# A minibinder along a strand edge of a Pseudomonas glycoside hydrolase

The binder covered a strand edge and neighboring nonpolar side chains on its target, a Pseudomonas glycoside hydrolase family 55 protein. Structures and binding changes alike were computed rather than measured, reflecting how a model judged each variant's interface.

Target sequence, possibly a single domain: MIFNVKDFGAVGDGVTDDTAAMQACIDAAAAAGGGTVFVPTGTFIVSAGEEPSDGCLMLKSNVYMEGAGAGKTTVKVADGTDTKITGVIRSAYGEETHDFGLSNLTIDGNRDNTTGKIDGWFNGYIPGKDGHDSNVTLSGVEIKDCSGYGFDPH

Starting binder, 90 residues: MEKEKIFLKLSYEDGENRFFLRAGFTEDGDLVFHVEYKSPNLELTFKIRNGVEKDPKEVYKVIAKSISGYFKDAEEILEKSGIRPEDFKF

Predicted structure:
């Protein structure tokens, strides 16, 4: 089943903060038992949560976020962001997320217009030997202009 | 279709993990890395674009940083592979 972020109110115009709309789309896909969250061509501005580990967008088990192609779909951190972000698009800290992924889009950390330390992607905290995120797929993803790590898998 | 001038190919594997990296420059001079990483739990293929950088010492640091998320010993792996800043010519 495909869930389009524009059906949840995302605009993708490079100025509107699309965080809540895109997250609502992710959450709806997860609540339906999984699916594809499609992000059309455009630049979707996202903003940080309250803590670094909240990231901007939180992926859930059985949810695959797919853009129209790297360079065509961009998820970009809002100008003026001054907080640490440990994954613009990420999975939850402290619990397993499984069977999920990201494809065919660009994550833009917006390094020239932000002052926080911003990592592009993070999947799951893995406390030693307790468990890991599993069956994680990234394909056709570009990560650019991140002031922290471009990519931080666990 | 963006053309890239590749200056480094690096492959590494142990019993369960495989890592492959191509580093290059775009026609516009941006430093790019194409990364493929596979483990029992992860299947990751992605590109990192870092903007223009041609100082060999800085290029080396970006490469080391770009792979450090997969391997604790990124700089050690690079050294054991015979890759040092002075080996880069741009």
């Amino acid at each position: 089943m495909i869930f389009n972020v524009k059906d949840f109110g995302a605009v993708g115009d490079g100025v509107t903060d699309d965080t809540a709309a895109m997250q609502a789309c992710i959450d709806a896909a997860a609540a339906a038992g999984g699916g594809t969250v499609f992000v059309p061509t455009g630049t979707f501005i996202v903003s940080a949560g309250e803590e670094p580990s909240d990231g901007c967008l939180m992926l859930k088990s059985n949810v695959y976020m797919e853009g129209a192609g790297a360079g065509k779909t961009t998820v970009k951190v809002a100008d003026g962001t001054d907080t640490k972000i440990t994954g613009v698009i990420r999975s939850a800290y402290g619990e397993e997320t499984h069977d999920f992924g990201l494809s065919n889009l660009t994550i833009d950390g917006n390094r020239d217009n932000t002052t926080g330390k911003i990592d592009g992607w993070f999947n799951g905290y893995i406390p030693g030997k307790d468990g890991h995120d599993s069956n994680v797929t990234l394909s056709g993803v570009e990560i650019k202009d991140c002031s922290g790590y471009g990519f931080d898998p666990h | 279709m963006e053309k890239e001038k590749i200056f480094l190919k690096l492959s590494y594997e142990d019993g369960e993990n495989r890592f492959f990296l191509r580093a290059g420059f775009t026609e516009d001079g941006d430093l790019v890395f194409h990364v493929e990483y596979k483990s029992p739990n992860l299947e990751l293929t992605f590109k990192i674009r870092n903007g223009v950088e041609k100082d060999p010492k800085e290029v080396y640091k970006v490469i080391a940083k770009s792979i450090s998320g997969y391997f604790k010993d990124a700089e050690e792996i690079l050294e054991k592979s015979g890759i040092r800043p002075e080996d880069f010519k741009f």

Binder residues 41 to 49, mostly in strand 4, paired backbone to backbone with target residues N135 to I143, while binder helix 1 reached target Y149, F151 and P153. Each step made replacements in the template, the best design up to that point.

## Strand 4 and the loop beyond it

Step 1 swapped G to K at position 51, and the design ended up a stronger predicted binder. The loop glycine had no lasting contact, whereas K51 formed a backbone hydrogen bond to target R111. Binder N50 also gained hydrogen bonds to the target backbone at D145 and C146, and binder V62 met target Y149. Replacing a flexible glycine may have steadied the loop. This variant became the template.

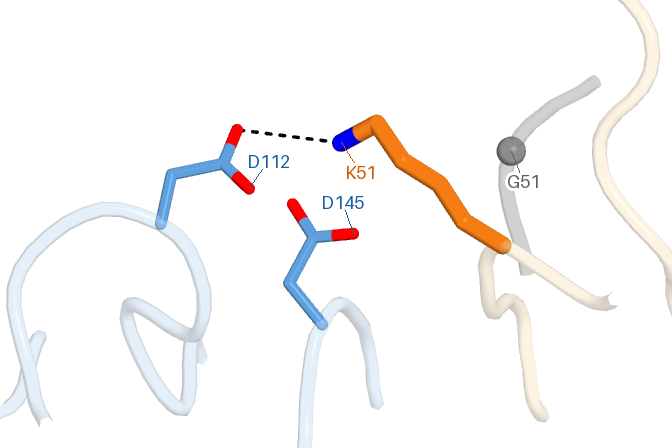
G to K at position 51, with the old residue in gray, the new in orange, and target D112 and D145 in blue. Dashes in these pictures mark polar contacts in a single prediction; the text follows the consensus of the predictions, so the two can differ.

In step 2, the variant with K to V at position 47 was predicted to bind as well as the template. This strand residue kept its backbone bonds to target V141 and I143 but lost its packing and salt bridge with target E142. Binder R49 formed a salt bridge to E142, perhaps compensating. The template kept K47.

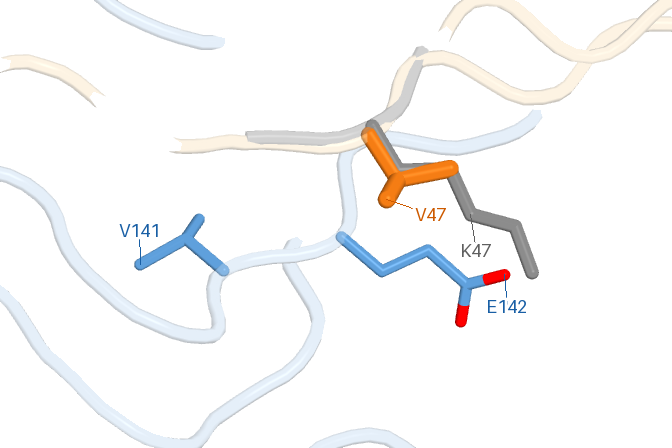
K to V at position 47, beside target V141 and E142.

Predicted affinity after step 3, L to I at position 42, turned out lower. Both side chains rested against target V136, and a like-charge approach between binder K65 and target K117 disappeared, so the contacts did not explain the decline. L42 stayed.

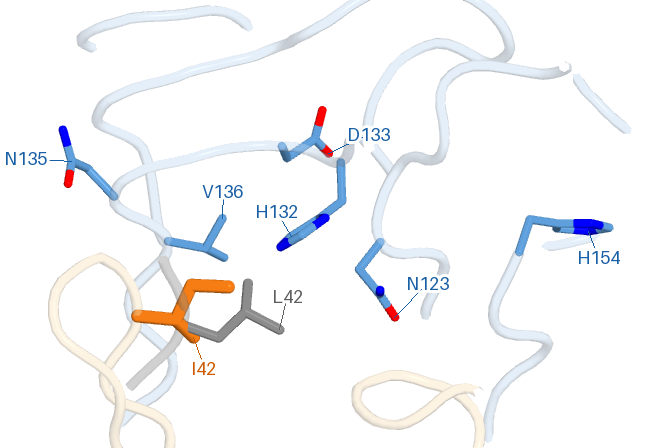
L to I at position 42, with target residues including N123, N135 and V136.

## The middle of the paired strand

When step 4 introduced F to K at position 46, the modelled complex was far weaker. F46 had lain against target V141 and F151, and the lysine variant could not be placed reliably. Trading an aromatic ring for a charge on this nonpolar patch was probably costly. F46 was retained.

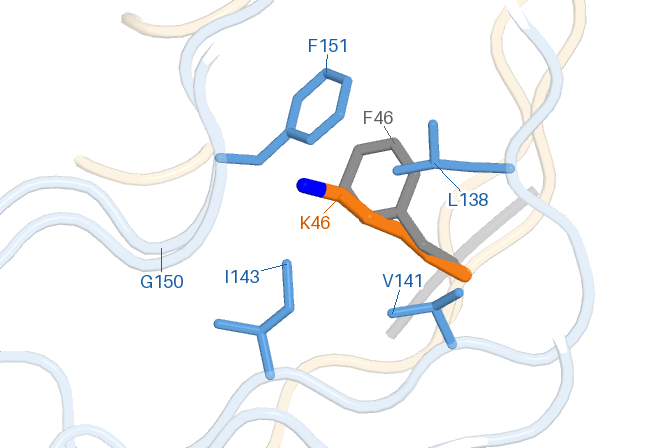
F to K at position 46, among target L138, V141, I143 and F151.

For the binder carrying L to R at position 44, in step 5, predicted association was strongly disfavored relative to the template. L44 had touched target V136, T137, L138 and F151, but no dependable arrangement emerged with arginine. A long, charged side chain probably fitted poorly in this largely nonpolar space, and the replacement was dropped.

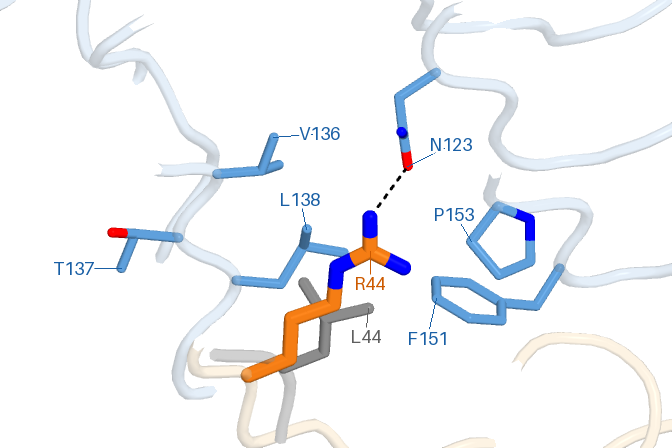
L to R at position 44, near target V136, T137, L138 and F151.

Step 6 combined E to S at position 43 with K to V at position 47, and modelled engagement with the target likely intensified. Both positions kept their backbone bonds, 43 to target V136 and L138, and 47 to target V141 and I143. The salt bridge with target E142 again passed from binder K47 to R49. Binder N50 gained a hydrogen bond to target R111 and contact with Y149, while losing its bond to D145.

Because V47 alone had been neutral, the gain pointed to S43, by itself or together with valine, though its unchanged contacts gave no reason. Both replacements entered the template.

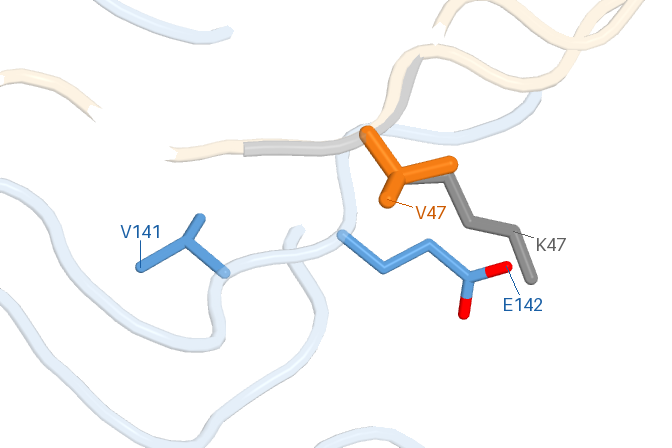
K to V at position 47, shown with target V141 and E142.

Step 7 swapped L to I at position 42 in this new template, and the design ended up a weaker predicted binder. Contact with target V136 again persisted. Branching next to the backbone may have suited this site less well than leucine's shape. L42 remained.

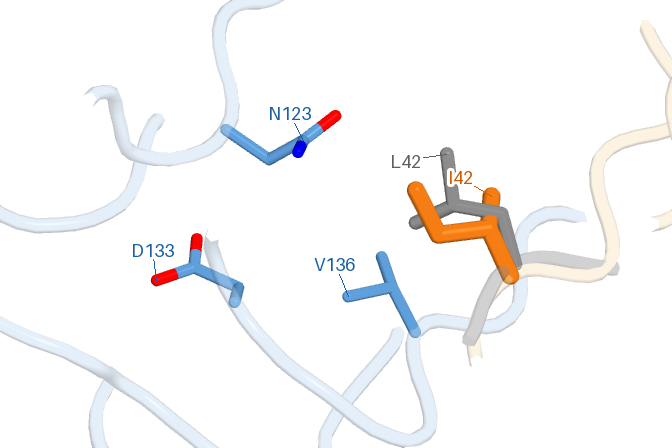
L to I at position 42, near target N123, D133 and V136.

In step 8, the variant with F to R at position 46 was a far worse predicted binder than the template. With the ring that had met target V141 and F151 gone, the model found no trustworthy placement. As with lysine, a positive charge seemed ill suited to these neighbors, and F46 stayed.

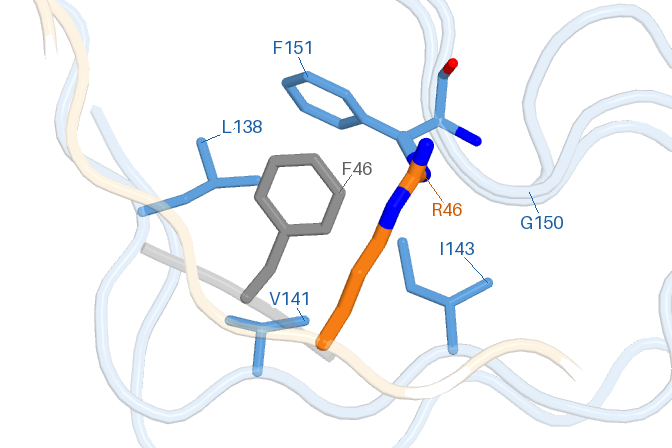
F to R at position 46, among target L138, V141, I143 and F151.

## Strand 4, its flanking loops and helix 1

Computed affinity after step 9, I to S at position 48 and V to S at position 62, turned out essentially unchanged. On the strand, I48 had grazed target I143 and Y149, while S48 grazed only I143. Helix position 62 and binder N50 both lost contact with Y149, and binder F46 gained contact with I143. The lost packing appeared dispensable, but neither replacement was kept.

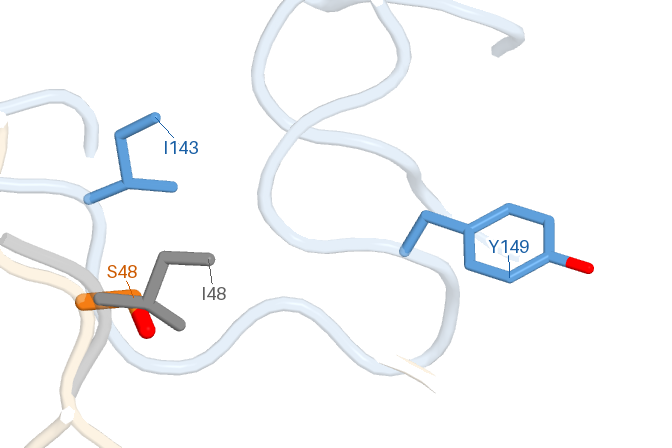
I to S at position 48, beside target I143 and Y149.

When step 10 introduced V to L at position 47 and K to S at position 65, the modelled complex was about as tight as before. L47 preserved the backbone pairing and added contact with target E142. On the helix, K65 had no persistent partner in this template, and S65 only brushed target Y149. Neither side chain seemed decisive, and the template stood.

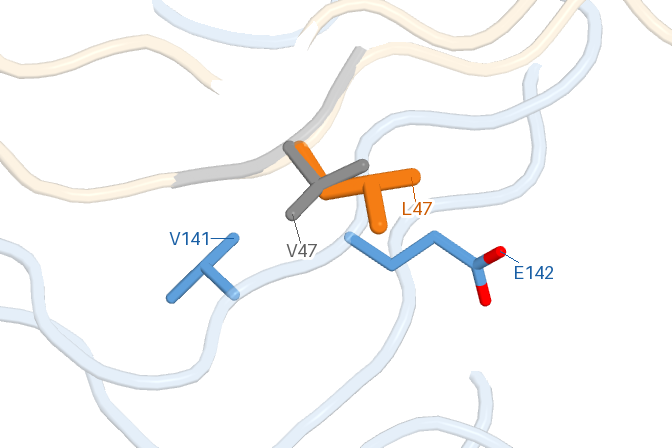
V to L at position 47, beside target V141 and E142.

For the binder carrying T to Y at position 45 and R to M at position 49, in step 11, predicted association was strongly disfavored. T45 had paired with the backbone of target L138. R49 had made a salt bridge to target E142, backbone bonds to I143 and D145, and contact with K144. The variant had no reliable bound structure. Lost charge pairing, added bulk or both could have been responsible, and both replacements were discarded.

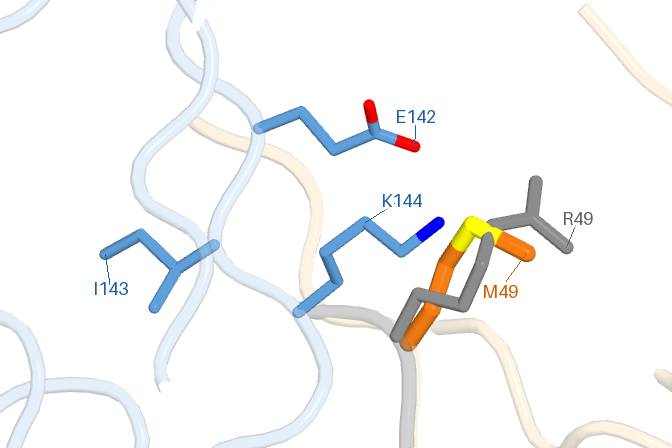
R to M at position 49, with target E142, I143 and K144.

Step 12 paired N to Q at position 41 with S to M at position 68, and modelled engagement likely faded. In the loop, Q41 kept asparagine's contact with target S134 and its backbone bonds to N135 and V136. On the helix, M68 reached target Y149, where serine had no steady partner. Binder N50 and V62 lost contact with that ring, although N50 regained its bond to target D145. Methionine may have displaced them, but neither replacement was tested alone, and neither was kept.

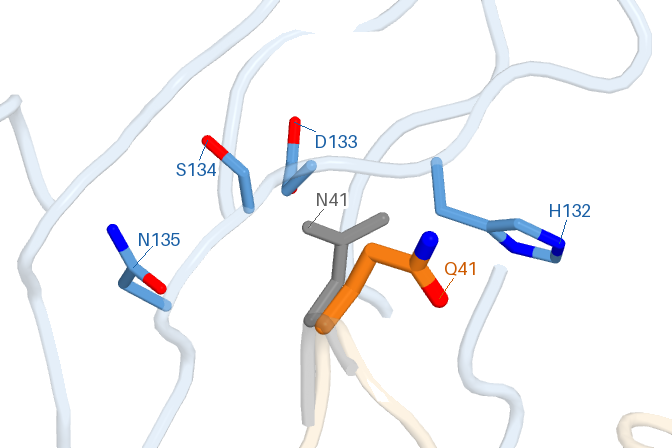
N to Q at position 41, near target H132, D133, S134 and N135.

## Around target V136 and F151

Step 13 swapped L to V at position 42, and the design ended up a weaker predicted binder. The shorter valine scarcely reached target V136, while binder N41 lost contact with target S134 and binder N50 with target Y149. Together with the isoleucine results, this suggested a preference for leucine's reach and branching. L42 stayed.

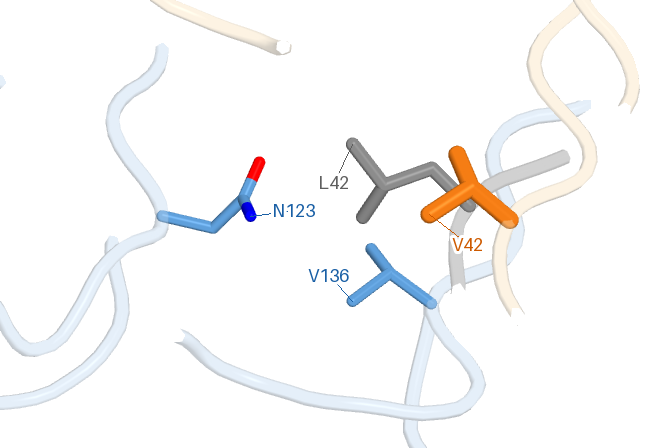
L to V at position 42, beside target N123 and V136.

In step 14, the variant with V to I at position 52 and Y to M at position 70 was predicted to bind about as well as the template. Loop residue I52 touched target Y149 more lightly than valine had. On the helix, M70 kept tyrosine's contact with target F151 and added P153, suggesting that a nonpolar chain could stand in for the ring. The template was unchanged.

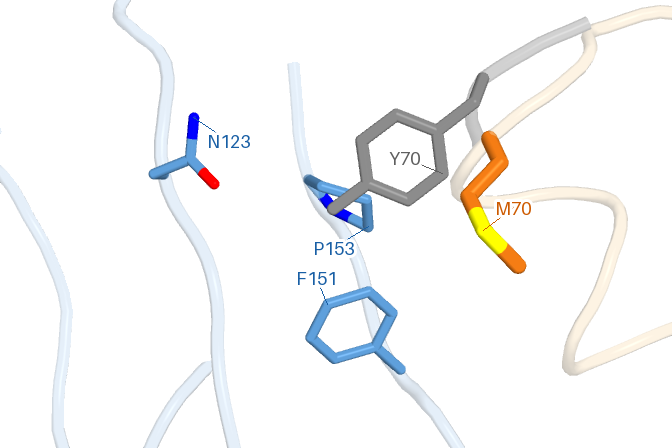
Y to M at position 70, with target N123, F151 and P153.

Predicted affinity after step 15, L to A at position 44, turned out far higher. Alanine kept contact with target F151 but gave up V136, T137 and L138. Binder Y37, on strand 3, now lay against target F151 and P153, and binder N41 reached target D133. Binder N50 lost its bond to target C146, and both N50 and V62 left target Y149. The small side chain may have let the binder's sheet settle closer around F151. A44 was kept.

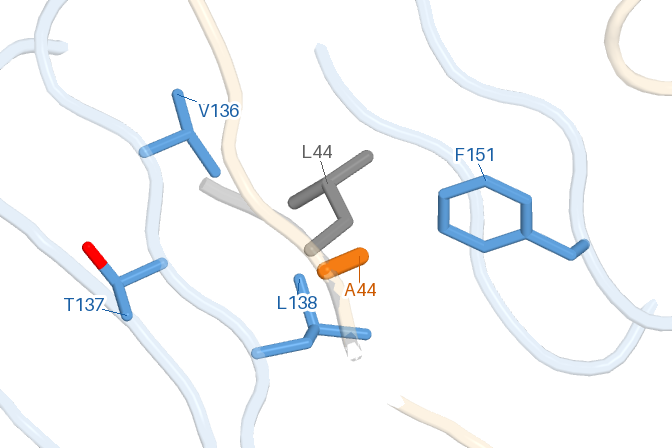
L to A at position 44, near target V136, T137, L138 and F151.

## The whole interface

The best design carried S43, A44, V47 and K51. It was predicted to bind far better than the start, with a confidently modelled interface.

Its sequence: MEKEKIFLKLSYEDGENRFFLRAGFTEDGDLVFHVEYKSPNLSATFVIRNKVEKDPKEVYKVIAKSISGYFKDAEEILEKSGIRPEDFKF

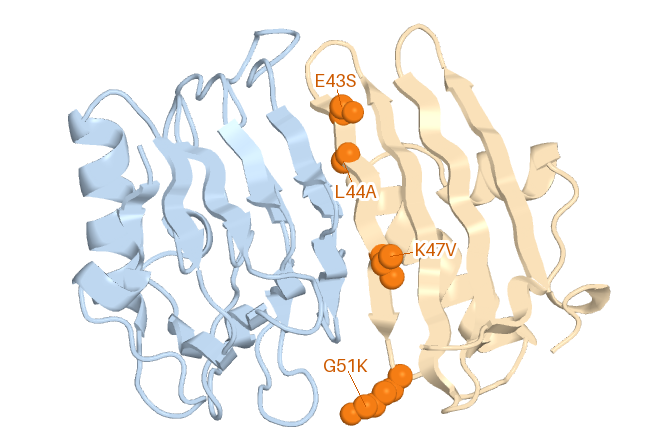
The final complex, with the target in pale blue, the binder in pale orange, and side chains differing from the start as orange spheres.

The predictions favored a binder strand paired along target N135 to D145, with side chains sized to the adjoining nonpolar patch. That meant leucine at binder position 42 against target V136, a small alanine at 44 against F151, and phenylalanine at 46 against V141 and F151. Binder Y37 and Y70 covered target F151 and P153.

Serine was favored over glutamate at binder position 43, at least alongside V47, and lysine over glycine at 51. In the final model, binder R49 and K51 formed salt bridges with target E142 and D112, respectively. Binder positions 47, 48, 52, 62, 65 and 70 tolerated the replacements tried. The predictions disfavored long, positively charged side chains at 44 or 46, isoleucine or valine at 42, and the combinations Y45 with M49 and Q41 with M68.